# Side-chain replacements in a nanobody directed at lotus acid phosphatase

The target is an acid phosphatase from Nelumbo nucifera, possibly a single domain of the protein. The site consists mainly of two helical stretches and their adjoining loops.

Target sequence: MPFEESGSRSNLYYSFSVAGVHVVMLGSYTDFDAGSAQYKWLHADLAKVDRARTPWIVALLHAPWYNTDSAHQGEGESMRKAMEGLLYQARVDIVFAGHVHAYERFGDQCGPVHMTVGDGGNREGFALTFEKPSPPISQFQEASFGHGRLRVVNETHAHWSWHRNDDPDSTIRDEVWLESLAASRACGVSLQAHAPSTSDEL

Starting nanobody (VHH, 113 residues): EVQLVESGGGVVQPGGSLRLSCVASRINFSTRFMAWYRQTPGNQRDWLATIDDNGITVYADSVKGRFTVSRDNAKNTVYLQMNSLRPEDTALYYCRDFFDRYWGQGTLVTVSS

A model of the two together, with the target as the first chain:
Amino acid sequence: MPFEESGSRSNLYYSFSVAGVHVVMLGSYTDFDAGSAQYKWLHADLAKVDRARTPWIVALLHAPWYNTDSAHQGEGESMRKAMEGLLYQARVDIVFAGHVHAYERFGDQCGPVHMTVGDGGNREGFALTFEKPSPPISQFQEASFGHGRLRVVNETHAHWSWHRNDDPDSTIRDEVWLESLAASRACGVSLQAHAPSTSDEL
Amino acid sequence: EVQLVESGGGVVQPGGSLRLSCVASRINFSTRFMAWYRQTPGNQRDWLATIDDNGITVYADSVKGRFTVSRDNAKNTVYLQMNSLRPEDTALYYCRDFFDRYWGQGTLVTVSS
């Protein structure tokens, strides 16, 4: 079981690595404060990551930490306050969330990109309105069915696109290039890599 | 480039104590989580302890109660006080920024009778 292999004592939070990506599943409804088993597990799990082997870290959770949809306001706030600093320090690249039945993407400089993708076609219908005015961190919002595609191009760049399902050609409605935070010169602790024989472009 | 210099290792008898130091440079040290690891030959590095930017600490179960991590931001230095040392603590000890990909040379701790 993936939770056992990652050192978790619960299937409610765990991690695994695939194709250069370290994937972390977090439990929105399991204790998450700094004294909790989940927090301590996450801390140890992220500390063990070797970004040379898995250049990308992606976290998945249910209740979004950032939400401008009128539905489910505030539900992720306590978890965000408790864990956000850890994800930032770990250079987690992307946080995916569900729960809210709309698509929304959030980002700021040098933190994880947060994407709510809970609108993959369920029976509960859409969350119908977004709070106005939108905060600066909210980069894109859409209340429609859709799906996202993350294409990890290499250790430094990935491409994200979100496609509206209702269109005949699955129209791309949101699109962004992502730079791995572990490799980012603007957000890194060093301007130089120590890779032997590699050409670094300053 | 990030530079990490570990020191304070040596040979000590079981039950003894050592204090390791790690000086980090070319990093915004005061805002970073710093962590200690150790490695035995043929094995992955094991995480031991982390100290966050506010001084809050987290320990691996194997060292909790015996090891204490601390930091001095003015000196860009993180410390590991190791007490009640056991032969299984014999390893090469490293520090780094919590998720930096660079490692120093480490400092060797040998616990033997």

All structures and binding effects described here are computed, not measured. Numbering is sequential along each chain and follows no antibody scheme.

The helical stretches span target Y39 to K48 and G85 to A90. Initially, binder F33 (CDR1) and F98 (CDR3) both pack against target H43 and L86, while framework W47 covers target A44 and A47. Each variant is compared with its parent, the best design so far, which carries forward unless stated otherwise.

## 1. D97Y+F99L+D100G

In CDR3, the two aspartates have no stable target contact, and F99 grazes target Q89 and A90. Predicted binding is much weaker. The model finds no reliable pose. Removing two charges and a ring may disturb the loop's shape.

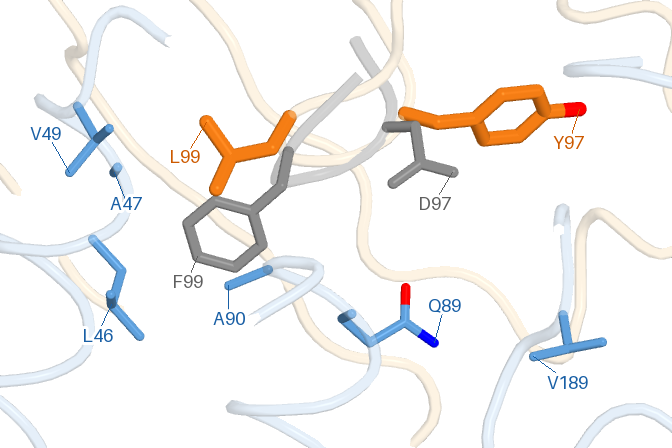
Binder F99L and D97Y near target A47, Q89 and A90, with old side chains gray, new ones orange and target residues blue. The close-ups each come from a single predicted structure, whose polar contacts are dashed; some don't hold up in repeat predictions, and the text doesn't count them.

## 2. T50S+R101I

T50 in CDR2 packs against and hydrogen-bonds to target H43, while R101 in CDR3 skims target A182 and A183. This variant is far more likely to bind, by the model, and becomes the parent. S50 keeps the packing without the hydrogen bond, I101 remains peripheral, and a shifted pose brings binder W47 onto target K48. A smaller residue 50 may allow closer seating, although neither replacement is tested alone.

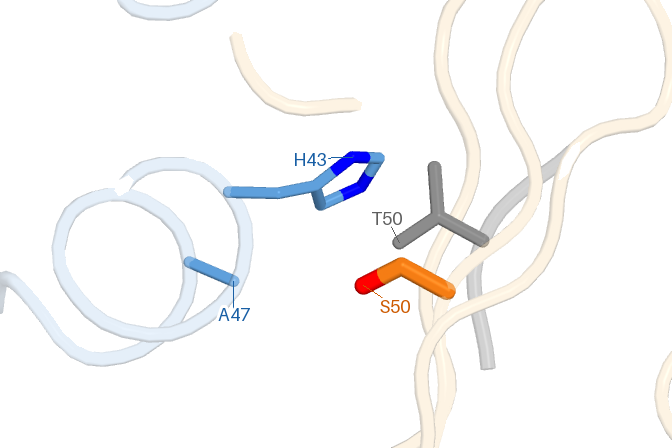
Binder T50S beside target H43 and A47.

## 3. I27L+D52S+I56N

I27 in CDR1 makes no lasting contact. In CDR2, D52 lightly touches target Y39 and H43, and I56 brushes target A34. Predicted binding weakens sharply. S52 loses its slight contacts, yet binder F98 and F99 gain packing on target L46 and A90, respectively. The contacts do not explain so large a decline.

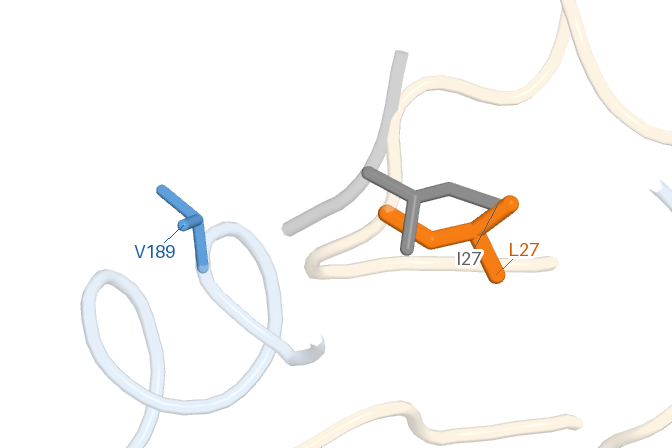
Binder I27L with target V189.

## 4. S50T+R96T+F99I

S50 rests on target H43, R96 grazes target V49, and F99 now lies against target Y88, Q89 and R91. By the model, the variant is much less likely to bind. No dependable pose emerges. Restoring threonine may undo the earlier gain, and branched isoleucine may fit poorly where a flat ring lay.

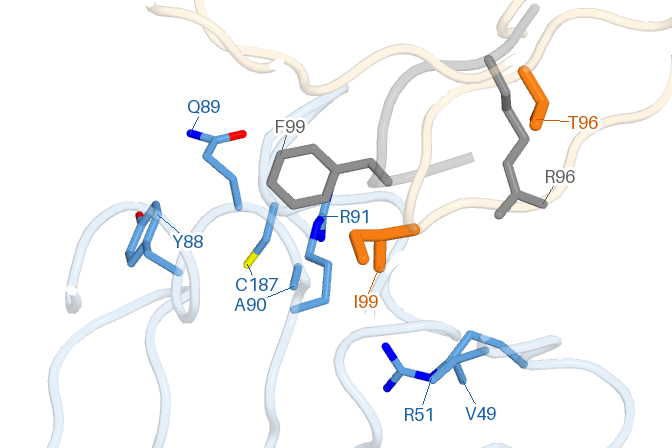
Binder F99I and R96T near target V49, Y88, Q89 and R91.

## 5. R32Y+F98K

R32 in CDR1 barely reaches target Q89, G188 and Q192. F98 bridges both helices, contacting target H43, A47, L86, Q89 and A90. The pair makes predicted binding far weaker. The complex cannot be modelled confidently, plausibly because lysine brings a charge into a largely nonpolar patch.

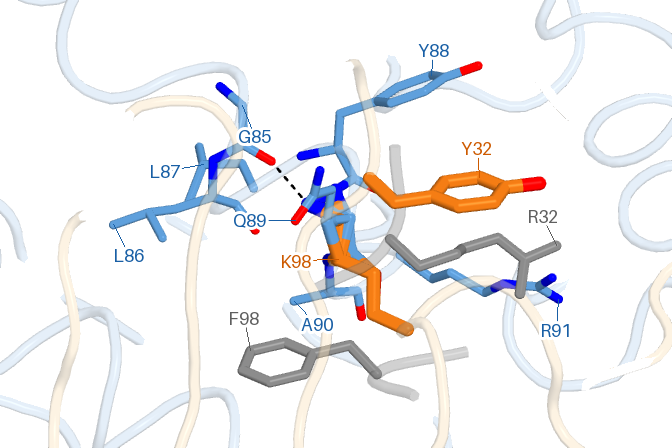
Binder F98K and R32Y near target L86, Q89 and A90.

## 6. R32W+F33Y+D52R

R32 and D52 make only marginal contacts. F33 packs against target H43, L86 and Q89, and also forms a backbone hydrogen bond to that glutamine. Binding is predicted to be much weaker, and the pose is unresolved. Three larger side chains, one with a reversed charge, may crowd the interface.

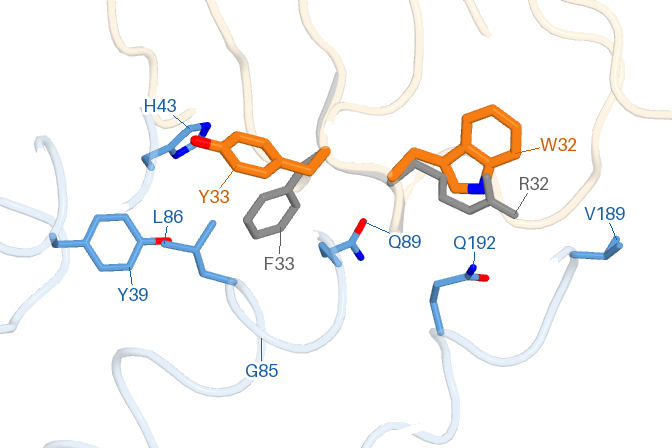
Binder F33Y and R32W, overlaid on the parent's pose, near target H43, L86 and Q89.

## 7. F33V+V58T+I101L

F33 spans the two helices, V58 packs against target K40 and H43, and I101 just reaches target A182. The model makes this variant far less likely to bind and gives no trustworthy placement. A shorter residue 33 and a more polar residue 58 may both erode packing around target H43.

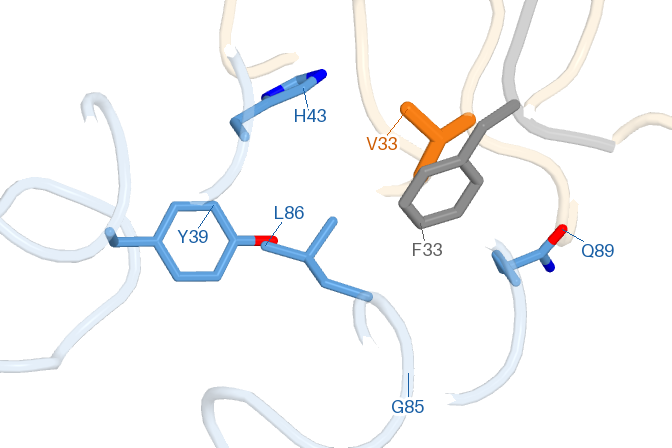
Binder F33V near target H43, L86 and Q89.

## 8. R32Y+I56G+F98N

R32 and I56 sit at the margins, whereas F98 fills the patch between target A47 and L86. Predicted binding is weaker. In a shifted pose, N98 only grazes target H43 and A47, and G56 barely meets that histidine. Y32 packs on target L191 and binder Q44 hydrogen-bonds to target R53, but these gains apparently do not offset the lost central packing.

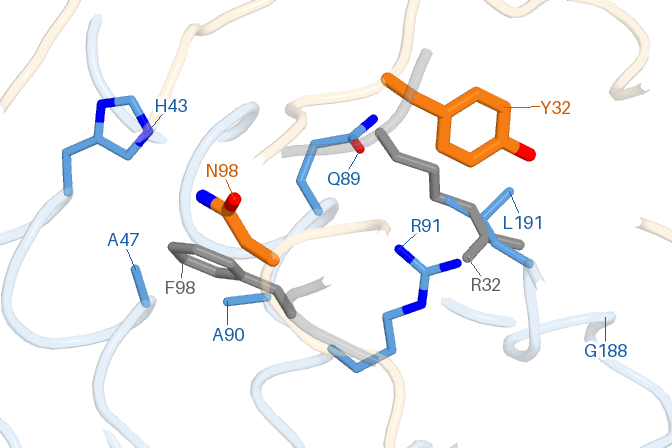
Binder F98N and R32Y near target H43, A47 and L191.

## 9. T31L+F99H

T31 forms a backbone hydrogen bond to target Q89, and F99 covers target Y88, Q89 and R91. Predicted binding is essentially unchanged, so the parent stays. L31 preserves the bond, as expected for a main-chain interaction. H99 packs on target Y88 and R91 and adds backbone hydrogen bonds with target Q89 and R91, suggesting that a polar ring is tolerated here.

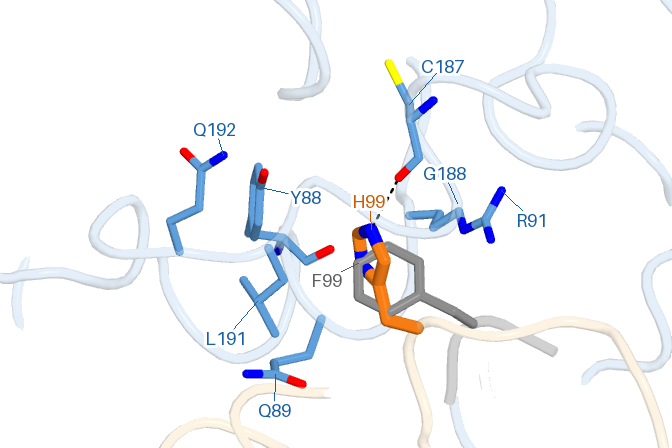
Binder F99H against target Y88, Q89 and R91.

## 10. F33L+I56L

F33 contacts target H43, L86 and Q89, while I56 skims target A34. The variant is less likely to bind, by the model. L56 now packs on target A34, but L33 no longer covers target L86. The pose shifts, taking binder W47 off target K48 and placing binder K64 near target K40. Lost packing and repulsion between these lysines may both contribute.

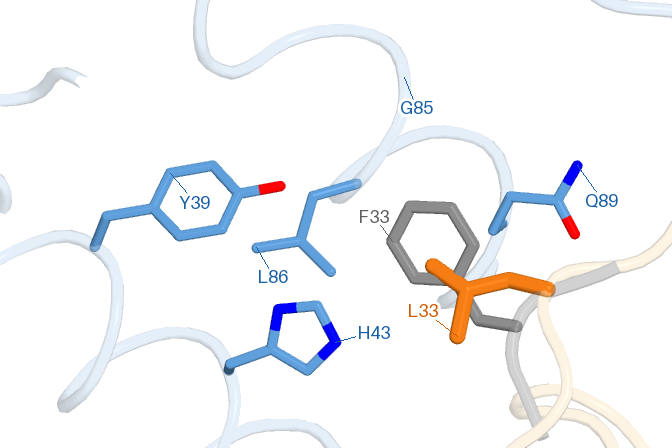
Binder F33L near target H43, L86 and Q89.

## 11. R26L+R32Y+F98N

R26 has no persistent target contact, R32 is peripheral, and F98 packs across both helices. Much weaker binding is predicted. The pose moves, with L26 still unengaged and Y32 barely in contact. N98 hydrogen-bonds to target H43, probably a poor exchange for the broad nonpolar surface of phenylalanine.

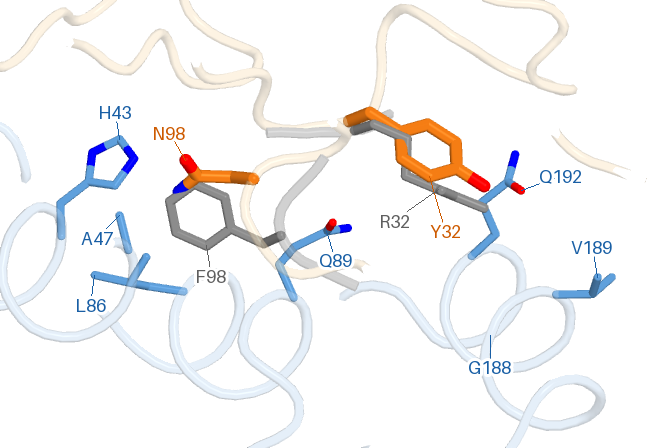
Binder F98N and R32Y near target H43, L86 and Q89.

## 12. S50L+F98T

Both S50 and F98 lie against target H43, with F98 extending to target L86 and A90. According to the model, binding becomes far less likely, and no convincing pose results. Leucine may be too bulky beside the histidine, and threonine too small and polar to fill the neighboring patch.

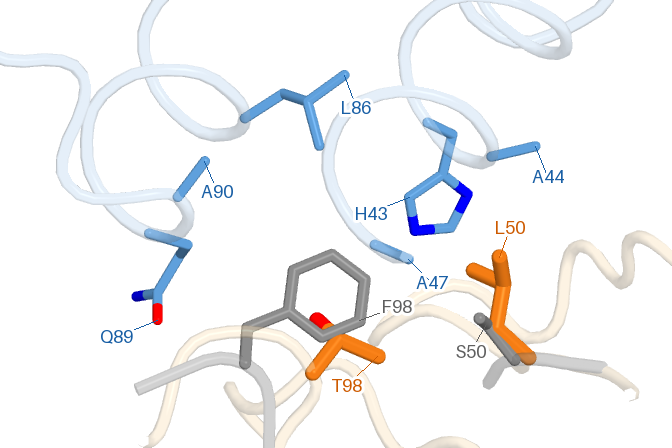
Binder F98T and S50L around target H43 and A47.

## 13. R26F+F33H+F99L

R26 is unengaged, F33 bridges target H43 and L86, and F99 lies along target Y88, Q89 and R91. Predicted binding is far weaker. After a pose shift, H33 lacks the packing on target H43 and the backbone bond to target Q89. L99 reaches target L191 but leaves target Y88. The two lost phenylalanines are the likelier cause, since F26 makes no steady contact.

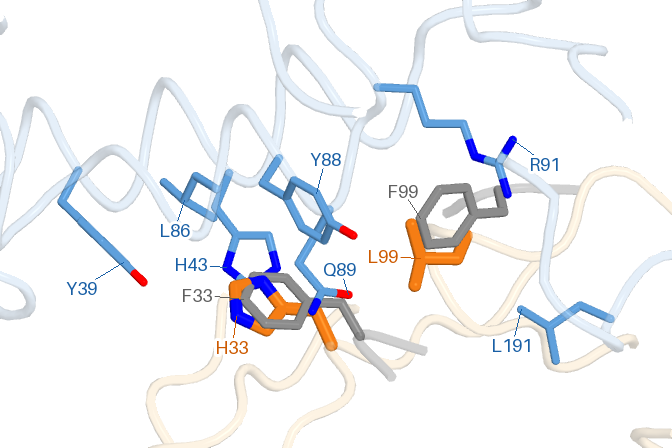
Binder F99L and F33H near target H43, Y88, Q89 and R91.

## 14. R26K+R32Y+F98Q

The two arginines touch the target little or not at all, while F98 occupies the central patch. The variant is much less likely to bind, by the model. Q98 hydrogen-bonds to target H43 and packs on target A47, but leaves target L86, Q89 and A90. Y32 meets target L191, and the shifted binder F33 loses its backbone bond. Again, polar contacts seem unable to replace nonpolar packing at position 98.

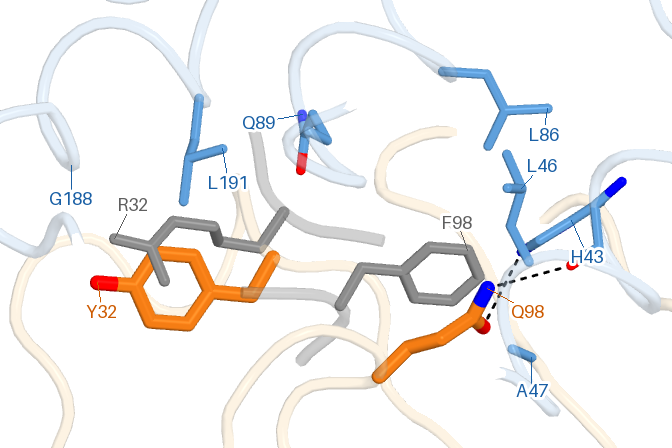
Binder F98Q and R32Y near target H43, A47 and L191.

## 15. R32E+F33I

R32 grazes target Q89, G188 and Q192, and F33 packs on target H43, L86 and Q89. These replacements greatly weaken predicted binding. In the altered pose, both new residues contact only target Q89. Isoleucine probably cannot span the helices as the ring does, though the charge reversal may also matter.

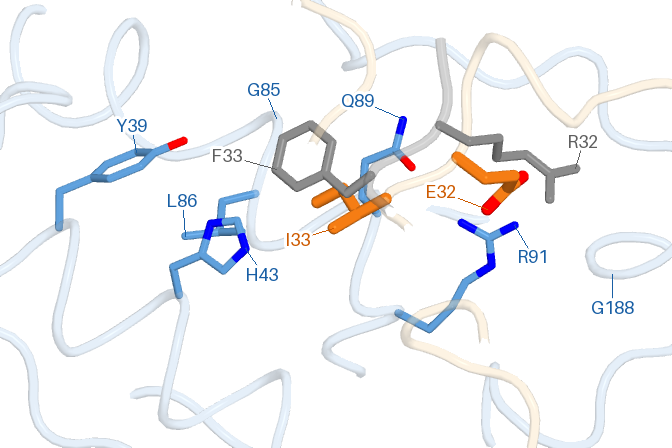
Binder F33I and R32E near target H43, L86 and Q89.

## 16. R96S+F99L

R96 barely meets target V49, while F99 packs against target Y88, Q89 and R91. Predicted binding is weaker. The pose shifts, S96 has no stable contact, and L99 packs only on target R91 and L191. Leaving the end of the helix may account for the decline.

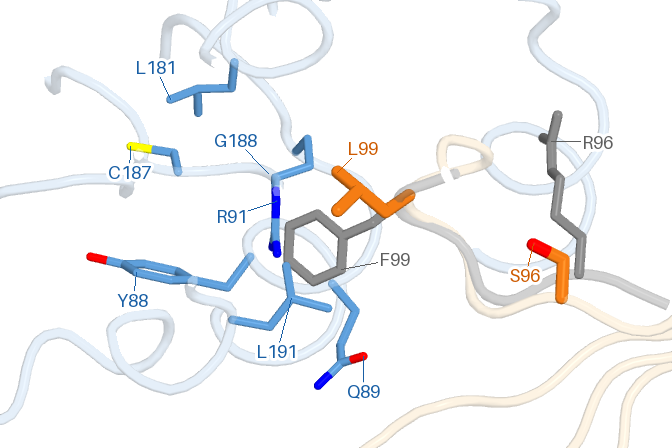
Binder F99L and R96S near target Y88, R91 and L191.

## 17. S50A+F98L+F99Y

S50 touches target H43, F98 spans both helices, and F99 covers target Y88, Q89 and R91. Predicted binding is stronger, and this variant becomes the parent. A50 stays on target H43, and L98 retains target A47, Q89 and A90. Y99 extends its packing to target G188, makes backbone hydrogen bonds with target Q89 and R91, and hydrogen-bonds to the main chain of target C187.

The pose shifts, removing the backbone bonds of binder T31 and F33 to target Q89. In exchange, binder D52 packs against and hydrogen-bonds to target Y39, and binder I56 packs on target K40. Tyrosine's added reach is a plausible benefit, but the three effects cannot be separated.

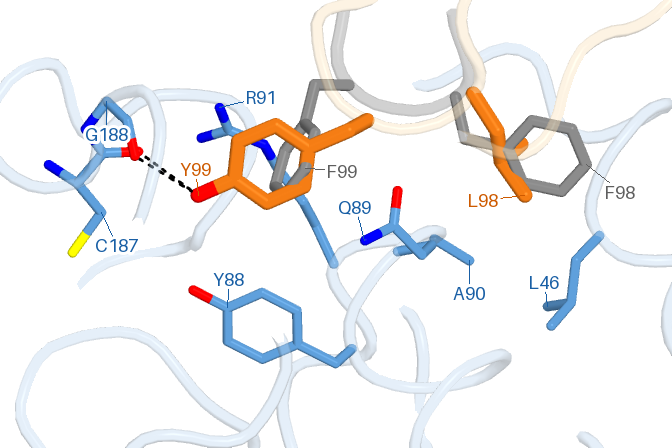
Binder F99Y and F98L near target Y88, Q89, R91 and C187.

## 18. L98M+Y99Q

L98 packs on target A47, Q89 and A90, while Y99 reaches from target Y88 to C187 and G188. The model rates this variant less likely to bind. M98 adds target L46, but Q99 keeps only target Q89 and R91. A pose shift restores the two CDR1 backbone bonds while removing CDR2 packing on target Y39 and K40. Loss of the tyrosine's contacts probably contributes.

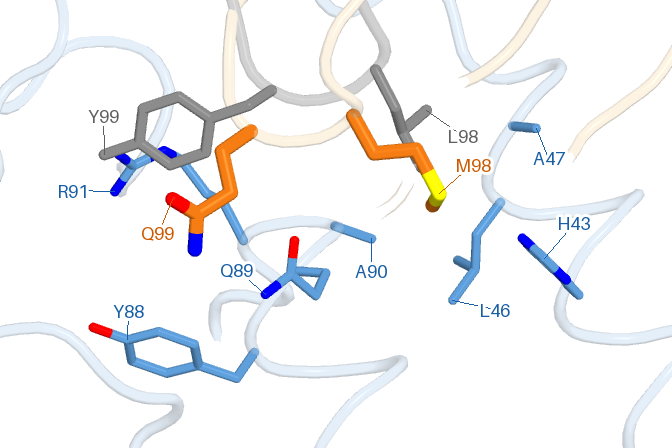
Binder Y99Q and L98M near target L46, Y88, Q89 and R91.

## Overall best design

Variant 17 is the best design. It differs from the start by T50A+F98L+F99Y+R101I, has a confidently modelled interface, and is predicted to bind much more strongly.

Final sequence: EVQLVESGGGVVQPGGSLRLSCVASRINFSTRFMAWYRQTPGNQRDWLAAIDDNGITVYADSVKGRFTVSRDNAKNTVYLQMNSLRPEDTALYYCRDLYDIYWGQGTLVTVSS

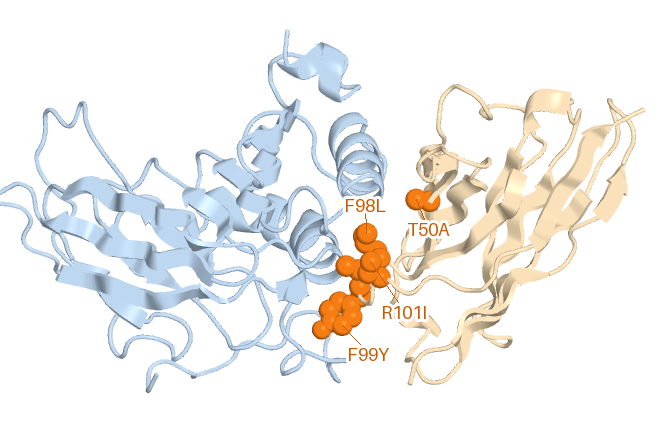
The final complex, with the target pale blue, the binder pale orange and side chains that differ from the start as orange spheres.

## What the predictions favor

Every variant combines replacements, so preferences at single positions are inferred. The predictions favor phenylalanine at binder position 33, spanning target H43, L86 and Q89; every variant replacing it fares worse. Position 98 suits a sizable nonpolar side chain, leucine or phenylalanine, over target A47 and A90. Position 99 suits a ring against target Y88 and R91, with tyrosine also reaching the backbone of target C187. Position 50 favors a small residue, alanine or serine, beside target H43.

Around this core, binder D52, I56 and V58 engage target Y39, K40 and H43. Framework Y37 hydrogen-bonds to the backbone of target A47, binder Q44 bonds to target R53, and binder W47 covers target A44, A47 and K48.

The predictions disfavor polar or charged residues at binder position 98, bulk at 50, and side chains without a ring at 33 or 99. Extra hydrogen bonds to target H43 do not appear to compensate for lost packing between the helices.